Researcher: The target is a cyanobacterial single-stranded DNA-binding protein: MTWATVTVCGYVAAKPTIRHFERGTVLCSFPVYVNRRKTEGDEVPPLKFQVEIWGNQAETAMNLLDKGARTTVTGRLDEDHYTDKEGQPATALKIRFAEVLDYGVKPAEEPAPASA

The starting binder is a nanobody: QVQLVESGGGLVQPGGSLRLSCAASGSISSIVAMGWYRQAPGEQRESVASMFSFGALDYADSVKGRFTISRDNAKNTVALQMNSLKPEDTAVYYCHAFNTRGAGLLDYWGQGTQVTVSS

Folding the sequences together gives this model.
Amino acid sequence: MTWATVTVCGYVAAKPTIRHFERGTVLCSFPVYVNRRKTEGDEVPPLKFQVEIWGNQAETAMNLLDKGARTTVTGRLDEDHYTDKEGQPATALKIRFAEVLDYGVKPAEEPAPASA
Amino acid sequence: QVQLVESGGGLVQPGGSLRLSCAASGSISSIVAMGWYRQAPGEQRESVASMFSFGALDYADSVKGRFTISRDNAKNTVALQMNSLKPEDTAVYYCHAFNTRGAGLLDYWGQGTQVTVSS
């Protein structure tokens, strides 16, 4: 068996969503953008990770994170292969079984300065 | 898209056993929970057993010790071994998968298979 882990510090790109299962299991999920360095001439789109957190930390993440929050998360790196709305193959990066290492200070950095 | 196909239902006497199987196909890499729900006539659908991607198993109190959820080594298949069946286990049993495809939180359901426990 092989696996990879990743730790990222980035910005929550949308309000987290949450699913409560019948006997107390909870999953929270949210996208995190990680800005990439600009190379000469061109804007580079951010890396996007869909984060999945189970259990007690899922409730905490739902309560404490919102769009624009900076956060550090760690977990198992994976890919999701799916068909998008236009019928084309697509890939999403995932951080599964994630833990939040830092809930961050609310938007201390504006996301635009590196891109504009 | 996830498609779920159930099998293994039927008629059995009290105290008997049945094994349900559910095969998942389609965009299965994002399935983070699979399990079984059941619905008896006039009742709400209830969760029977769940298997989560982090390895935990979870059972309704009414089936603990009698039912076992497992993953078939044929991958993408989950089974429910139902032992010591009682008339109150009579219901339509639905395979369930929960998918976090993209940013979505999506529930998928099989067509259902009838289980009848009757003398």

Numbering each chain sequentially, how does it sit?

Modeller: All structures and outcomes here are computed rather than measured. The nanobody lies across the target's strands. CDR1 reaches target D80 and W54, CDR2 covers target F21, T25 and W54, and CDR3 runs from target T17 to Y82. The framework helps hold the target's E22–R23 loop.

Researcher: Binder S30, in CDR1, hydrogen-bonds to target D80, and binder S50, in CDR2, grazes target R23. Does binding rise after S30->A/S50->K?

Modeller: Yes, it is predicted to rise, making this the current lead. Alanine gives up the hydrogen bond, while lysine lies against target F21. That added contact may outweigh the loss, though neither substitution is isolated.

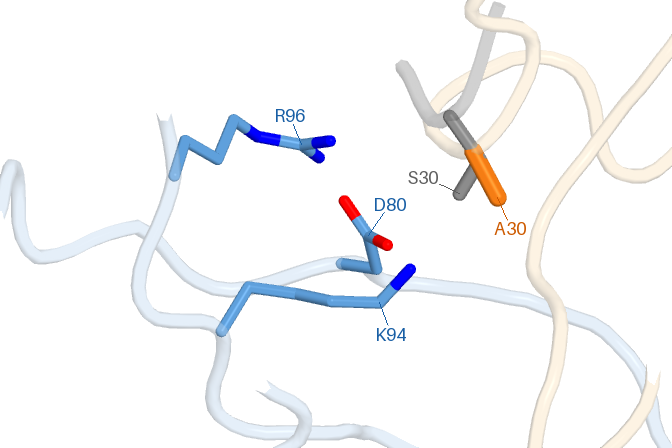
S30->A near target D80, K94 and R96, with the old side chain gray, the new orange and target residues blue. Each close-up shows one of several predicted models, with close polar atoms joined by dashes; the text follows the consensus of the predictions, so the two can differ.

Researcher: Binder A30 skims target D80, and A33, also in CDR1, rests against target F21. Is the interaction reinforced by A30->S/A33->M?

Modeller: No, it is likely badly undermined, with no reliable pose. The starting design accommodates serine at 30, so I suspect methionine is too bulky beside target F21.

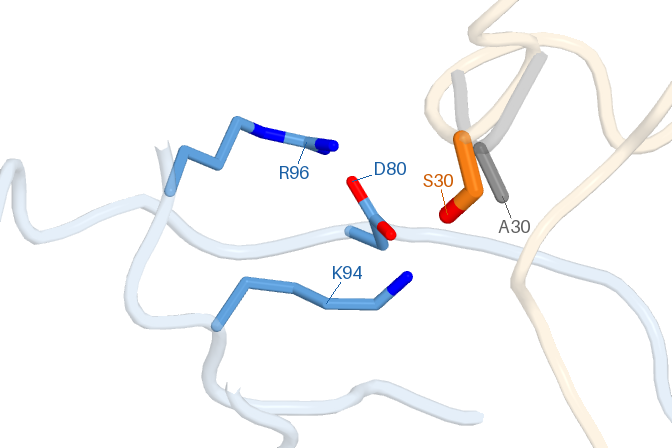
A30->S overlaid on the lead's pose, near target D80, K94 and R96.

Researcher: Binder K50 touches target F21. In CDR3, A103 brushes target T17 and Q50, and L105 lies along target T17, I18 and R19. Is complex formation favoured by K50->S/A103->D/L105->D?

Modeller: Favoured, in the prediction, and this becomes the current lead. Binder S50 hydrogen-bonds to target R23, D105 bonds to target T17, and D103 just reaches target K85. Binder N99 also gains bonds to target D80 and K94. Aspartates plausibly suit these polar, basic surroundings, but the credit cannot be divided.

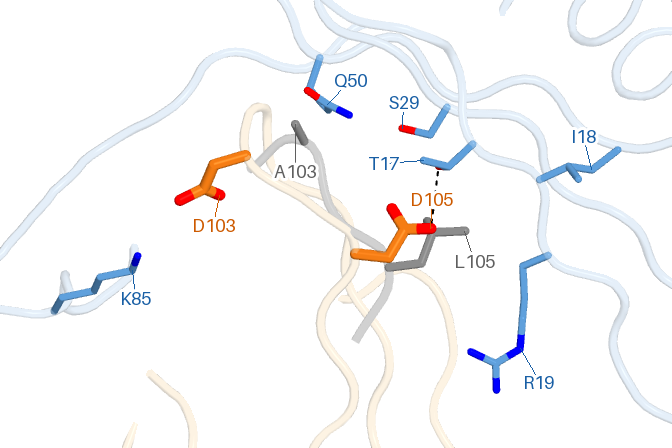
L105->D and A103->D near target T17, R19 and K85.

Researcher: Binder V32, in CDR1, contacts target W54, while F52, in CDR2, nestles against target F21, T25 and W54. Should I worry about V32->Y/F52->N?

Modeller: Yes, binding is predicted to worsen sharply, and no dependable pose emerges. Tyrosine may crowd the target's tryptophan, while asparagine removes a ring from an aromatic cluster.

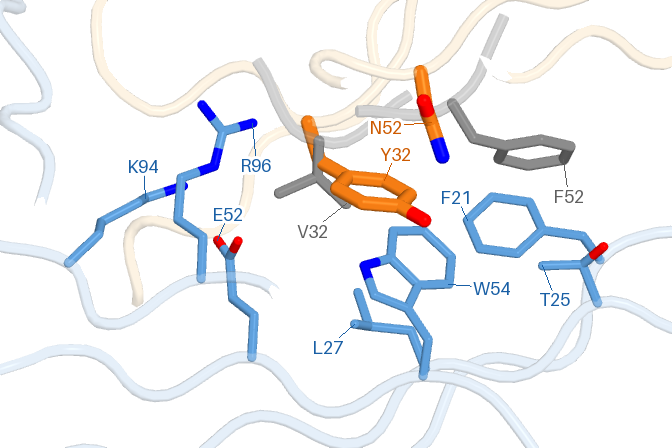
V32->Y and F52->N overlaid on the lead's pose, near target F21, T25 and W54.

Researcher: Binder I31, in CDR1, has no consistent target contact. T100, in CDR3, hydrogen-bonds to target S29, E52 and K94. How does I31->T/T100->A fare against the current lead?

Modeller: It is predicted to fare far worse, without a trustworthy pose. Alanine lacks the hydroxyl serving that polar network, though I31 might also support its own loop.

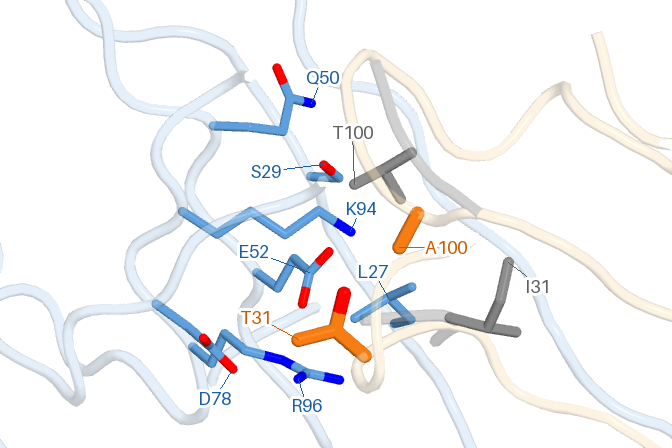
T100->A and I31->T overlaid on the lead's pose, near target S29, E52 and K94.

Researcher: In CDR1, binder S27 grazes target H81, and V32 meets target W54. Is S27->Q/V32->W predicted to bind more strongly?

Modeller: No, it appears to bind much more weakly, with no convincing placement. Both mutants with a ring at 32 lose the pose, suggesting limited room, although each carries another substitution.

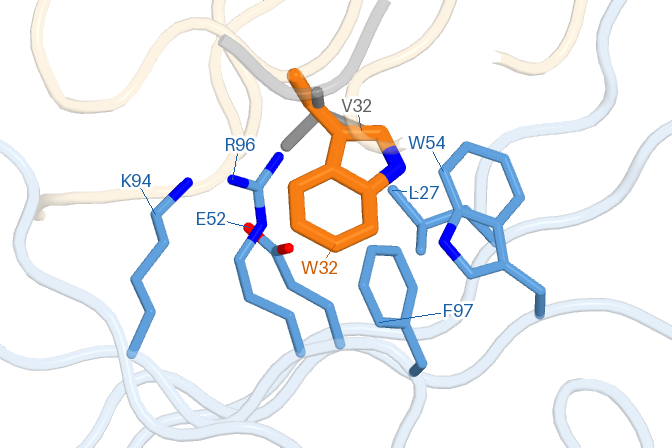
V32->W overlaid on the lead's pose, near target L27 and W54.

Researcher: Binder A30 now sits against target D80, while L106, in CDR3, makes no lasting contact. Does binding rise after A30->T/L106->V?

Modeller: Yes, predicted binding rises, and both substitutions enter the current lead. Threonine both touches and hydrogen-bonds to target D80, although binder R101 loses its salt bridge there. Offering a hydroxyl and a methyl together may help. V106 stays off the target, but could act indirectly.

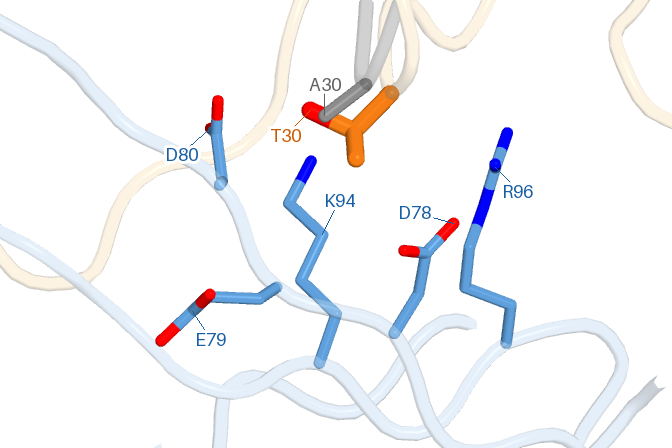
A30->T near target D80, K94 and R96.

Researcher: In CDR3, binder N99 hydrogen-bonds to target D80 and K94, and D107 forms a salt bridge with target R19. Does N99->D/D107->Q reinforce the interaction?

Modeller: No, it is likely undermined. Binder D99 pairs with target K94 but puts negative charge beside target E52 and D80. Q107 keeps only a hydrogen bond to target R19. Repulsion and the lost ion pair could both contribute.

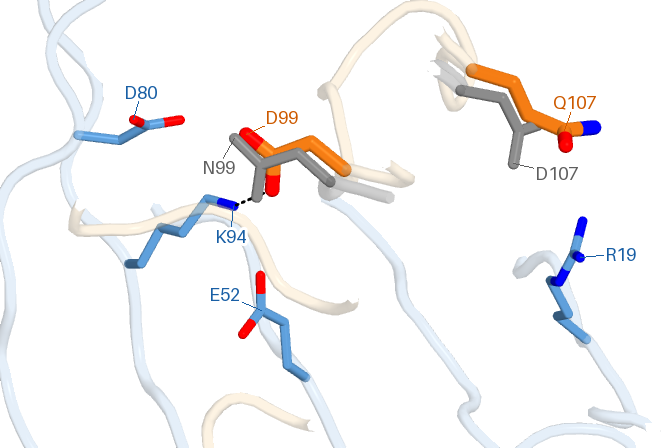
N99->D and D107->Q near target R19, E52, D80 and K94.

Researcher: Binder D58, in CDR2, salt-bridges target R23, and D105 bonds to target T17. Is complex formation favoured by D58->W/D105->E?

Modeller: Strongly disfavoured, by prediction. Tryptophan leans on target E22 and R23 without the charge pairing, and framework Y37 loses target E22. Binder E105 trades target T17 for a salt bridge with target R19, which apparently cannot offset the disturbance at the loop.

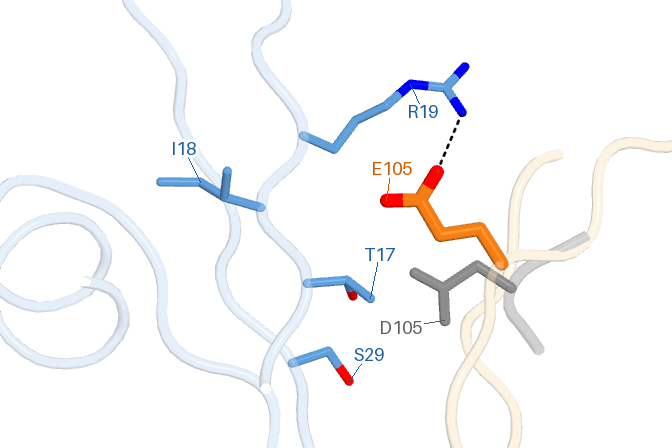
D105->E near target T17 and R19.

Researcher: In CDR3, binder R101 lies against target Y82, and D103 now touches target K85, with a backbone hydrogen bond. Is R101->I/D103->Q cause for concern?

Modeller: Yes, binding is expected to worsen. Isoleucine only skims target Y82, and glutamine shifts to target D84. Arginine's long, flat side chain probably covers the ring better, and losing target K85 may add to the cost.

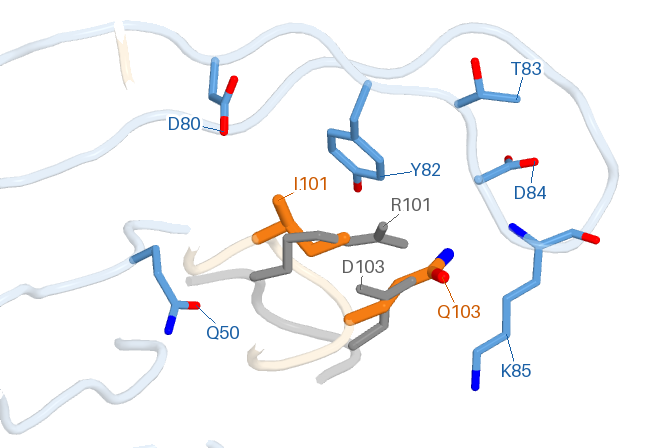
R101->I and D103->Q near target Y82, D84 and K85.

Researcher: Binder T30 bonds to target D80, and D103 holds target K85. How does T30->S/D103->A compare with the current lead?

Modeller: It fares far worse in the prediction. Binder S30 keeps only a backbone hydrogen bond to target D80, and A103 has no steady contact. Both residues occur in the starting design, so this probably reflects lost contacts rather than a clash.

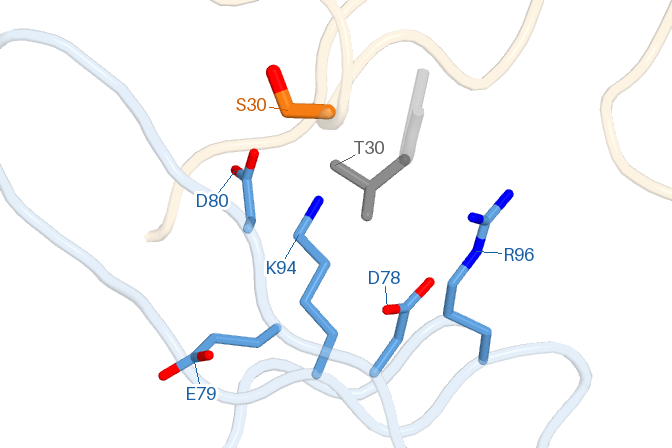
T30->S near target D80, K94 and R96.

Researcher: Binder F54, in CDR2, covers target T25, W54 and F97, and D105 bonds to target T17. Is F54->I/D105->E predicted to bind more strongly?

Modeller: No, it appears to bind more weakly. Isoleucine keeps the target's two aromatic residues but misses its T25, perhaps lacking the ring's reach. Binder E105 again swaps target T17 for R19, so either substitution could be responsible.

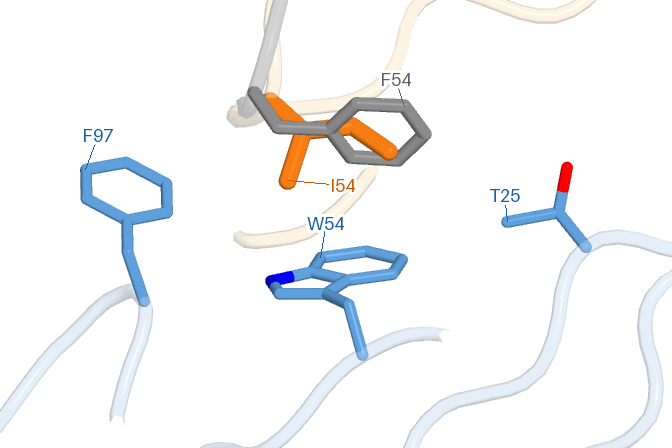
F54->I near target T25, W54 and F97.

Researcher: Binder F52 spans target F21, T25 and W54, while D103 meets target K85. Does binding rise after F52->N/D103->E?

Modeller: No, it is predicted to fall steeply. Asparagine retains only target W54, and glutamate leaves target K85 to graze Y82. Framework contacts with the target's E22–R23 loop also loosen, suggesting the phenylalanine helps seat that whole side.

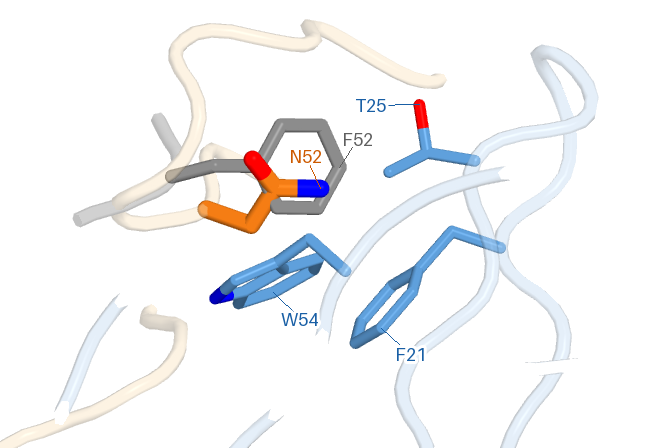
F52->N near target F21, T25 and W54.

Researcher: Binder V32 now fits against target L27 and W54, and D105 bonds to target T17. Is the interaction reinforced by V32->I/D105->L?

Modeller: No, it is likely much weakened. Isoleucine keeps target W54 but loses L27, while leucine lies along target T17 and R19 without the hydrogen bond. Position 32 may resist even slight enlargement, though these modest contact changes don't fully explain the drop.

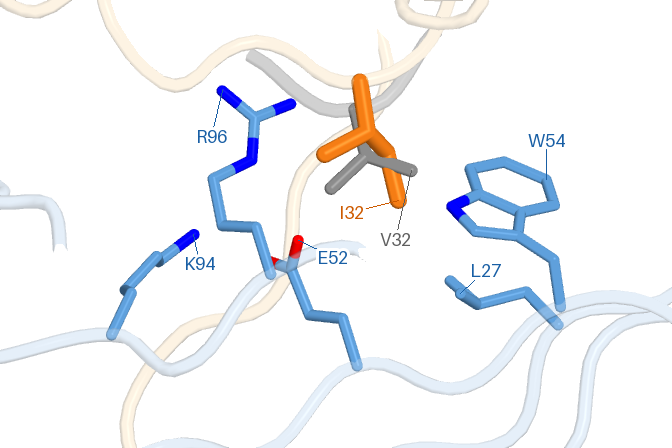
V32->I near target L27 and W54.

Researcher: Binder F52 contacts target F21, T25 and W54, and H96, at the base of CDR3, brushes target R19. Is complex formation favoured by F52->T/H96->W?

Modeller: Heavily disfavoured, as modelled. Threonine holds only target W54. Binder W96 reaches target F21, but framework Y37 loses target E22. As with asparagine, a small polar residue at 52 seems unable to fill the aromatic cluster.

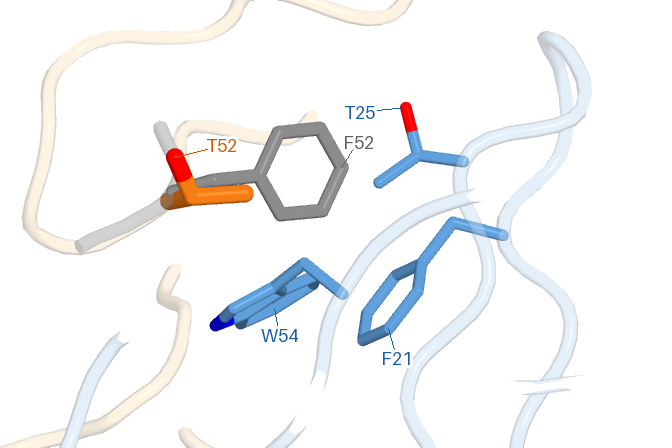
F52->T near target F21, T25 and W54.

Researcher: Binder D58 pairs with target R23, and the backbone of G102, in CDR3, bonds to target Q50. Should I worry about D58->E/G102->R?

Modeller: Yes, binding is predicted to worsen. Glutamate bonds to target T25 but loses the salt bridge, and binder Y37 lets go of target E22. Arginine reaches target P31, Y33 and K48 but gives up the backbone bond. Aspartate's length may matter as well as its charge, and glycine may permit a close approach.

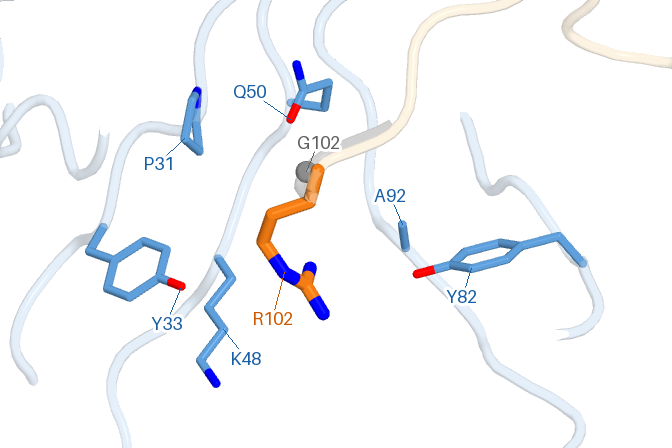
G102->R near target P31, Y33, K48 and Q50.

Researcher: In CDR2, binder S53 hydrogen-bonds to target R96 and touches F97, while D58 pairs with target R23. How does S53->R/D58->Y fare against the current lead?

Modeller: It is predicted to fare worse. Arginine gains a salt bridge with target D78 but sits near the positive target R96, probably offsetting the gain. Tyrosine touches target E22 and R23 without an ion pair. As in every mutant at 58, binder Y37 loses target E22.

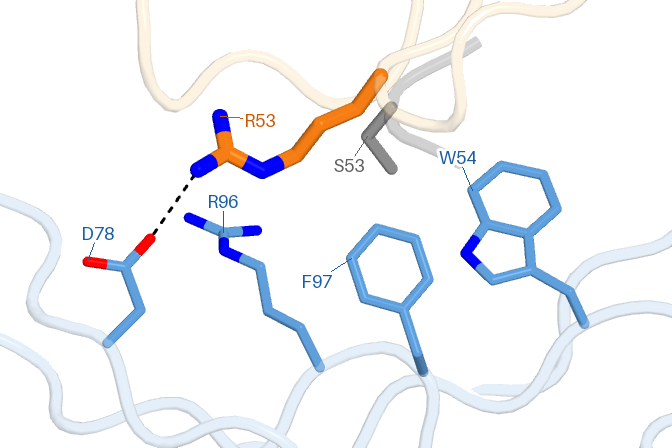
S53->R near target D78, R96 and F97.

Researcher: Which design comes out best overall?

Modeller: The current lead, carrying S30->T/A103->D/L105->D/L106->V relative to the start. It has a confidently modelled interface and far better predicted binding: QVQLVESGGGLVQPGGSLRLSCAASGSISTIVAMGWYRQAPGEQRESVASMFSFGALDYADSVKGRFTISRDNAKNTVALQMNSLKPEDTAVYYCHAFNTRGDGDVDYWGQGTQVTVSS

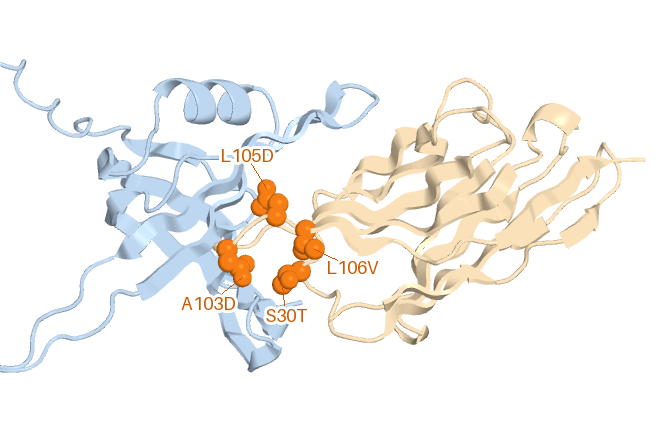
The final complex, target pale blue and binder pale orange, with side chains that differ from the start as orange spheres.

Researcher: What does this target want from a binder?

Modeller: The substitutions always come in combination, so individual preferences are inferences. The predictions favour a closely fitted hydrophobic core, with binder F52 and F54 over the target's F21, T25, W54 and F97, and compact V32 and A33 alongside.

Around it, they favour short polar side chains: binder T30 at target D80, neutral N99 between target D80 and K94, T100 at target E52 and K94, and S53 at target R96. Aspartates suit the edges, with binder D58 facing target R23, D103 at K85, D105 at T17 and D107 at R19. Binder R101 covers target Y82, and G102 lets the backbone meet target Q50.

They disfavour extra bulk at binder 32 or 33, losing the ring at 52, lengthening the aspartates, loosening the framework's hold on target E22, and buying a salt bridge by placing a charge beside its like.